# Editing an antibody Fv against a bacterial monooxygenase

The target is an antibiotic biosynthesis monooxygenase from Pseudomonadota.

Target sequence: MYAVTVLFDIRPEYESNFEARVVRQAAESLDLEPGCRVFDVCRDEDQRNRFFLYEIYDDDDAFRAHLESNHFQAFDDDIRAWVLKKKVWTYRRLRPLG

Starting Fv, numbered sequentially along each chain: VH: EVQLVESGGGLVQPGGSLRLSCAASGFTDDNYEDHWVRQAPGKGLEWVGLIDSVIGYTIYDPKFQDRATISADNSKNTAYLQMNSLRAEDTAVYYCARFEDVRLKYWGQGTLVTVSS VL: DIQMTQSPSSLSASVGDRVTITCRASRDLINALNWYQQKPGKAPKVLIYYADKLEEGVPSRFSGSGSGTDYTLTISSLQPEDFATYYCLQAFSTHWTFGQGTKVEIK

Predicted structure:
């Protein structure tokens, strides 16, 4: 399985907008993308403008399909002006196996 | 000290291709977003597109979507712009720029591409 | 997609003058607008980000203002080194757009 983690720092005045929008994106990815297995959205308890995403895909081709999807590109466009920083990391998930 | 350096400019015939490089040095962050911006002689700045270095995610101005390819080689700290089917109006200085905290903060010196017979 | 109209396209001014440059967007940018300076033969340099935040090392005579669709760059007292071309850039969408530029020339 292909793991992707994302860290977002969001403009403080758009924290609630981003939360609602990214939770909707998570639901869309899980519903519309056969290769998306996990899309967890976490919010930092202390730094309230910081969000952490944990995403699992079948493989890197499934993740590429996610990036090319219309619903992701709409999400990316909707949030672009709210984002202060974005960091992305990719991994091969060793445990659980799959 | 951080630096971006473009290379690969020069004379190209109409219908030809270009492949420009943007070599980065001195940056400590392994997560970066690099943009390409061009400027025709005597004209304004024109945004071409961007790449996210980690996943290779790219966005292009629709004007370039079907003939531009932006890529990156993280082992060389280098981003690339490939353009095909060049025309005289593609004559420009091509800049790479690195995004930091909502703006294009770091810029290279530019490389001139001339498209003529 | 987002259209940026910058005015004026050029202006002539003397050292010490107050200079105002405007940028109008086809939609609300929620202050996702930056200002750049470019001198002949040089790469652009960011002056202002998020409409009104001064970049480190930029002199305080530069300021940005505005909201919504209308943004302004002001130079309070023009200096000899400020004769350049100025661009606004919308960073609201994923497809970024520069204004067409304003050339500030010596009178």

All structures and binding outcomes here are computed predictions, not measurements.

## Mutant 1

The edits are heavy-chain Tyr57Leu + Asp101Asn + light-chain Ser93Ala. In the parent, initially the starting Fv, Tyr57 (CDR-H2) rests against target Leu67 and Phe72 and hydrogen-bonds to Asp76. Asp101 (CDR-H3) pairs with target Lys85, while Ser93 (CDR-L3) grazes target Asp77 and Arg80.

With these edits in place, the binder is predicted to underperform the parent badly. No reliable pose emerges. Losing a ring, a hydroxyl and a charge together could explain this, and the parent stays.

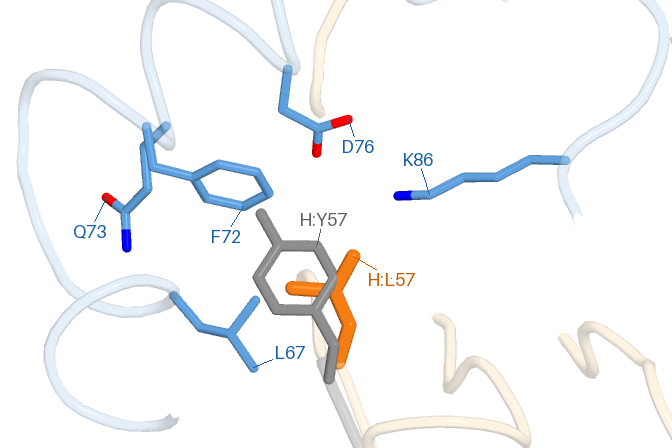
Heavy-chain Tyr57Leu overlaid on the parent's pose near target Leu67, Phe72 and Asp76, with the old side chain gray, the new one orange and target residues blue. Here and below, any dashes link polar atoms that lie close in one sampled model; the text goes by what most predictions agree on, which may be fewer bonds.

## Mutant 2

Next comes light-chain Tyr50Trp + Ser93Tyr + Thr94Tyr. Tyr50 (CDR-L2) lies against target Arg11 and Leu84, and Ser93 is peripheral. Thr94 (CDR-L3) nestles among target Asp76, Asp77 and Arg80, hydrogen-bonding to Asp77.

Predicted binding after these edits is sharply reduced, and they are dropped. The model cannot place the binder with confidence, perhaps because three larger side chains crowd the interface.

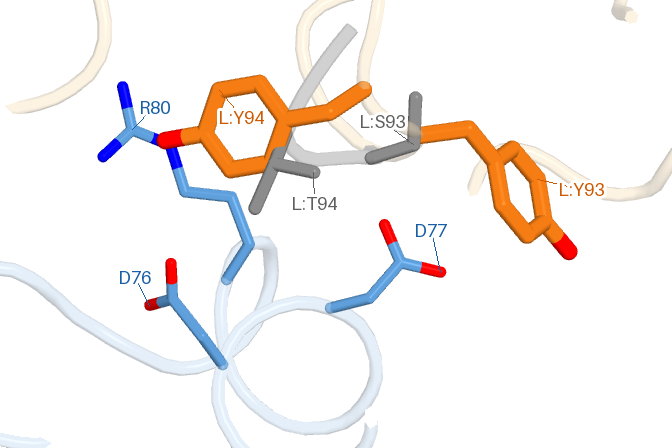
Light-chain Thr94Tyr and Ser93Tyr overlaid on the parent's pose beside target Asp76, Asp77 and Arg80.

## Mutant 3

Heavy-chain Glu100Asp shortens an acidic CDR-H3 residue that has no steady contact with the target.

This binder is expected to bind far less avidly than the parent, which is kept. Asp100 also stays clear of the target. Heavy-chain Val54 gains packing on target Val88, but heavy-chain Tyr57 loses target Phe72 and Asp76, and heavy-chain Asp101 loses its salt bridge. The effect seems indirect, possibly through loop shape.

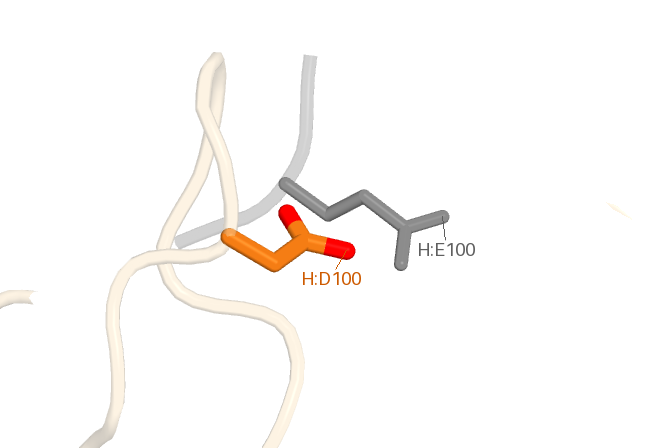
Heavy-chain Glu100Asp, with no target residue close enough to draw.

## Mutant 4

This mutant carries light-chain Tyr50Trp + Phe92Glu + Ser93Asp. Tyr50 contacts target Arg11 and Leu84. Phe92 (CDR-L3) covers target Ala81 and shares a backbone hydrogen bond with it, while Ser93 skims target Asp77 and Arg80.

The expected effect on affinity is strongly detrimental, so the parent stands. No dependable pose is found. New acids near target Asp77 may be repelled, although Tyr50Trp, shared with mutant 2, is also suspect.

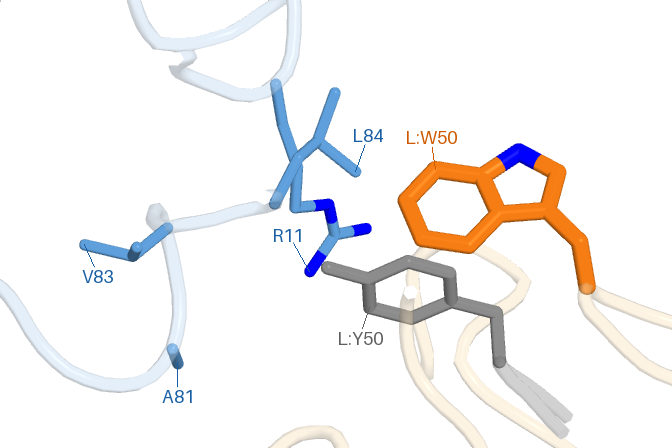
Light-chain Tyr50Trp near target Arg11, Ala81, Val83 and Leu84.

## Mutant 5

The pair here is heavy-chain Lys105Gln + light-chain Thr94Asn. Lys105 (CDR-H3) makes no lasting target contact. Thr94 touches target Asp76, Asp77 and Arg80, hydrogen-bonding only to Asp77.

The mutant is predicted to bind more avidly and becomes the parent. Asn94 hydrogen-bonds to target Asp76 and Arg80 and keeps its backbone bond to Asp77. An amide both donates and accepts hydrogen bonds, which may suit this mixed-charge patch, though Gln105, still out of contact, could contribute. Heavy-chain Val54 reaches target Val88 and light-chain Tyr50 bonds to the target Val83 backbone, while heavy-chain Asp101 loses its salt bridge.

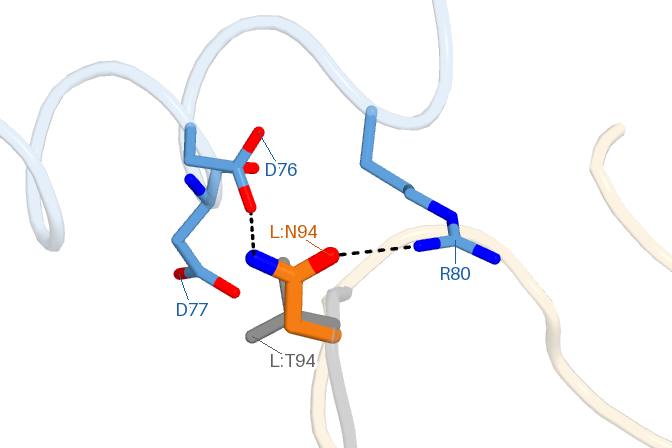
Light-chain Thr94Asn among target Asp76, Asp77 and Arg80.

## Mutant 6

Heavy-chain Tyr57Lys replaces a ring that, in this parent, leans on target Leu67.

Compared with the parent, it produces much looser predicted binding and is discarded. Lys57 forms salt bridges with target Asp76 and Asp77, but the pose shifts. Despite some new packing elsewhere, heavy-chain Ile55 leaves target Phe63 and light-chain Ile30 leaves target Ala81. Exposed charge pairs apparently do not replace the original fit.

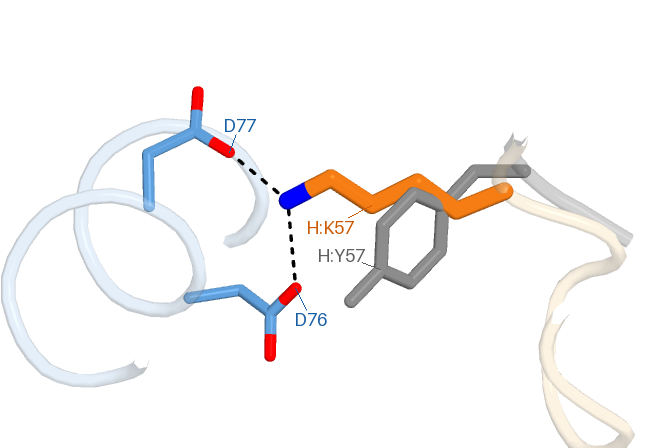
Heavy-chain Tyr57Lys near target Asp76 and Asp77, with the parent overlaid on the new pose.

## Mutant 7

Light-chain Ala91Arg enlarges a CDR-L3 residue that only brushes target Arg80 and Ala81.

With this edit in place, the binder is predicted to match the parent, which remains. Arg91 hydrogen-bonds to the target Arg80 backbone, and heavy-chain Val102 gains packing on target Leu84. Repulsion between the two arginines may cancel these gains.

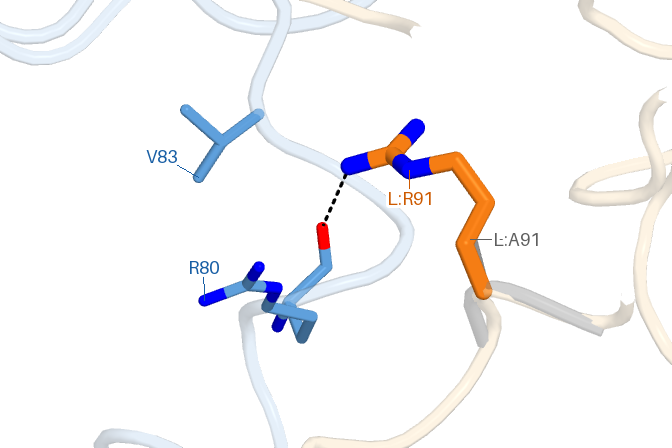
Light-chain Ala91Arg beside target Arg80 and Val83.

## Mutant 8

The edits are heavy-chain Tyr57Leu + light-chain Tyr50Arg. Tyr57 touches target Leu67, while Tyr50 lies on target Arg11 and Leu84 and bonds to the Val83 backbone.

Modelled binding after these edits falls steeply, leaving the parent in place. There is no trustworthy pose. Both rings are gone and Arg50 would put a positive charge near target Arg11, so either edit could be responsible.

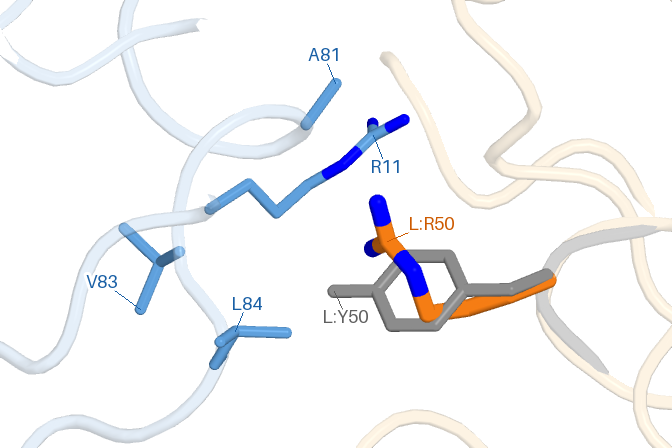
Light-chain Tyr50Arg overlaid on the parent's pose near target Arg11, Val83 and Leu84.

## Mutant 9

This mutant combines heavy-chain Asn31Gln + Phe99Trp + light-chain Ile30Phe. Asn31 (CDR-H1) rests on target Lys87 and hydrogen-bonds to the Val88 backbone. Phe99 (CDR-H3) grazes target Arg80. Ile30 (CDR-L1) contacts target Tyr14 and Ala81, its backbone bonding to Arg11.

The binder is expected to bind far less avidly than the parent and is set aside. Its placement is uncertain, and since every edit adds size, crowding is a plausible cause.

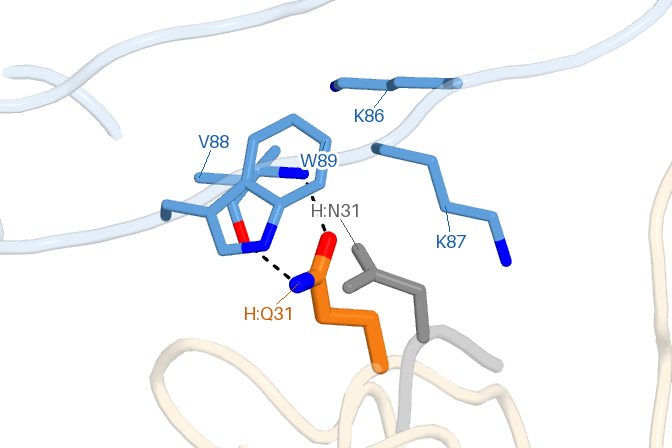
Heavy-chain Asn31Gln beside target Lys86, Lys87, Val88 and Trp89.

## Mutant 10

Next is light-chain Ala32Ile + Trp96Gln. Ala32 (CDR-L1) lightly touches target Ala81, and Trp96 (CDR-L3) lies against target Arg80.

The expected effect on affinity is severely detrimental, and neither edit is kept. Ile32 packs against target Arg11 and Ala81, but Gln96 hardly reaches Arg80. Light-chain Tyr50 and Phe92 lose their hydrogen bonds to the target backbone. Arg80 may need an aromatic partner, or Ile32 may wedge the surfaces apart.

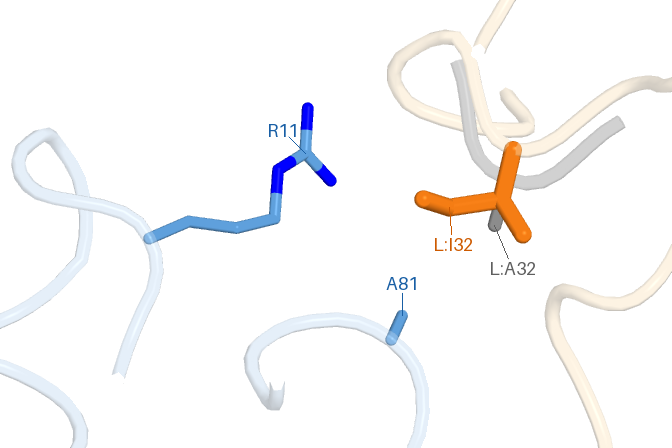
Light-chain Ala32Ile next to target Arg11 and Ala81.

## Mutant 11

The edits are heavy-chain Asp52Tyr + Glu100Asp + light-chain Ala91Arg. Neither Asp52 (CDR-H2) nor Glu100 steadily touches the target, and Ala91 skims target Arg80 and Ala81.

This mutant is predicted to bind more avidly, and it becomes the parent with all three edits. Tyr52 hydrogen-bonds to the target Lys86 backbone and packs on Val88, which heavy-chain Val54 releases. Asp100 remains out of contact, and Arg91 sits near the like charge of target Arg80. Tyr52's reach to the strand is a plausible explanation, but it is never tested alone. Glu100Asp, costly by itself in the starting Fv, is tolerated in this combination.

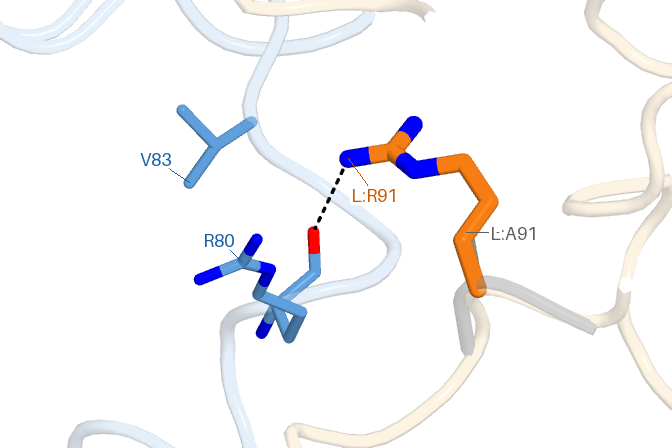
Light-chain Ala91Arg near target Arg80 and Val83.

## Mutant 12

This mutant carries heavy-chain Tyr57Trp + light-chain Phe92Asn + Ser93Met. Tyr57 here contacts target Leu67 and Phe72 and hydrogen-bonds to Asp76. Phe92 holds target Ala81 through packing and a backbone bond, and Ser93 remains peripheral.

Against the parent, these edits produce looser predicted binding and are dropped. Trp57 retains only target Leu67, and Asn92 loses its hold on Ala81. Met93 packs on target Asp77, and light-chain Asn94 adds a hydrogen bond there, apparently too little to compensate.

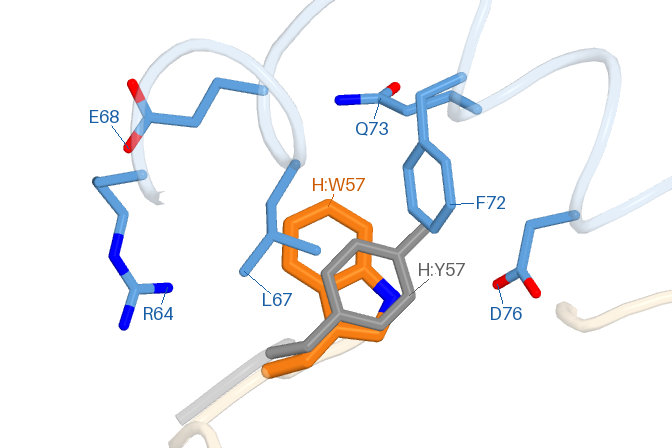
Heavy-chain Tyr57Trp near target Leu67, Phe72 and Asp76.

## Mutant 13

Light-chain Trp96Phe shrinks the ring lying against target Arg80.

With Phe96 in place, the binder is predicted to outperform the parent and replaces it. Phe96 still packs on Arg80, while light-chain Asn94 gains packing on target Asp77 and heavy-chain Asp101 on target Lys86. The smaller ring may let its neighbours settle closer while preserving an aromatic face for the arginine.

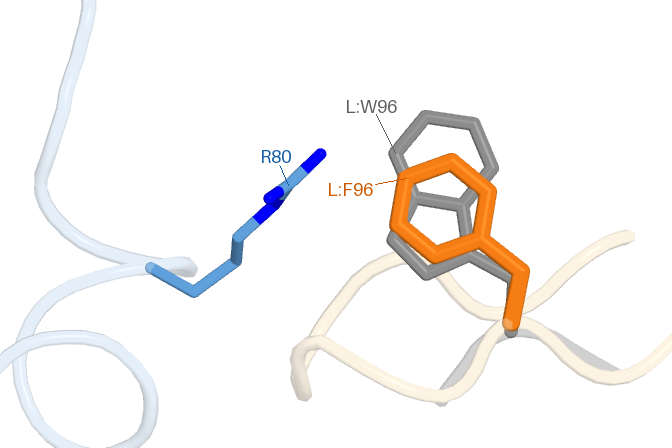
Light-chain Trp96Phe against target Arg80.

## Mutant 14

The edits are heavy-chain Gln105Glu + light-chain Arg91Tyr + Asn94Thr. Gln105 has no steady target contact, Arg91 lies near target Arg80, and Asn94 hydrogen-bonds to target Asp76, Asp77 and Arg80.

Predicted binding after these edits is essentially unchanged, so the parent stays. Tyr91 bonds to target Arg11, Thr94 resumes its original contacts, and Glu105 stays out of contact. Heavy-chain Asp101 regains its salt bridge to target Lys85, but backbone bonds from heavy-chain Ile55 and Gly56 to target Arg64, and from light-chain Ile30 to target Arg11, disappear. Gains and losses seem to balance.

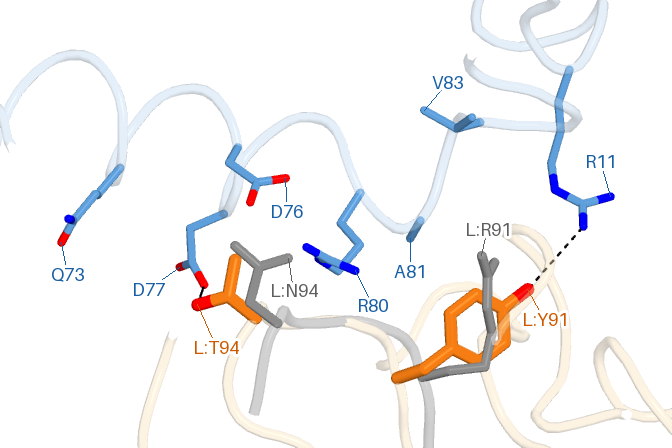
Light-chain Asn94Thr and Arg91Tyr with target Arg11, Asp76, Asp77 and Arg80.

## Mutant 15

Light-chain Phe92Val trims the residue that covers target Ala81 and bonds to its backbone.

The binder is expected to bind about as avidly as the parent, which is retained. Val92 loses the backbone bond but still packs on Ala81, and heavy-chain Val102 gains target Leu84. A smaller hydrophobic group appears sufficient here.

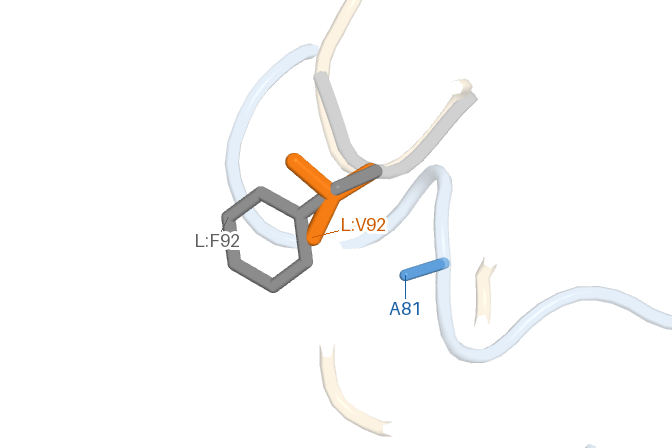
Light-chain Phe92Val beside target Ala81.

## What the predictions favor

The best design is mutant 13, with heavy-chain Asp52Tyr + Glu100Asp + Lys105Gln + light-chain Ala91Arg + Thr94Asn + Trp96Phe. It has a confidently modelled interface and is predicted to bind far better than the starting Fv.

Final Fv: VH: EVQLVESGGGLVQPGGSLRLSCAASGFTDDNYEDHWVRQAPGKGLEWVGLIYSVIGYTIYDPKFQDRATISADNSKNTAYLQMNSLRAEDTAVYYCARFDDVRLQYWGQGTLVTVSS VL: DIQMTQSPSSLSASVGDRVTITCRASRDLINALNWYQQKPGKAPKVLIYYADKLEEGVPSRFSGSGSGTDYTLTISSLQPEDFATYYCLQRFSNHFTFGQGTKVEIK

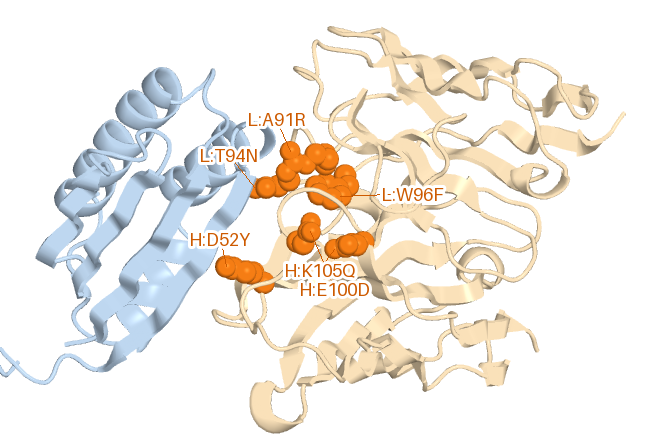
The final complex, with the target pale blue, the binder pale orange and side chains that differ from the start as orange spheres.

Around the target's helical Asp76, Asp77 and Arg80, the predictions favor a small polar residue, Asn or Thr, at light-chain 94. Arg80 takes a salt bridge from heavy-chain Glu33 and a ring at light-chain 96, preferably Phe. Target Ala81 suits hydrophobic Phe or Val at light-chain 92.

On either side, heavy-chain Ile55 and Tyr57 cover target Phe63, Leu67 and Phe72, while light-chain Ile30 and Tyr50 engage target Arg11, Tyr14 and Leu84. Along the strand from target Lys85 to Val88, heavy-chain Asn31, Tyr52 and Asp101 hydrogen-bond to the backbone, and heavy-chain Asp29 pairs with Lys87.

The predictions argue against replacing heavy-chain Tyr57 or light-chain Tyr50, although the latter changes only alongside other edits. They also discourage enlarging several contact residues at once, or trading established packing for new salt bridges.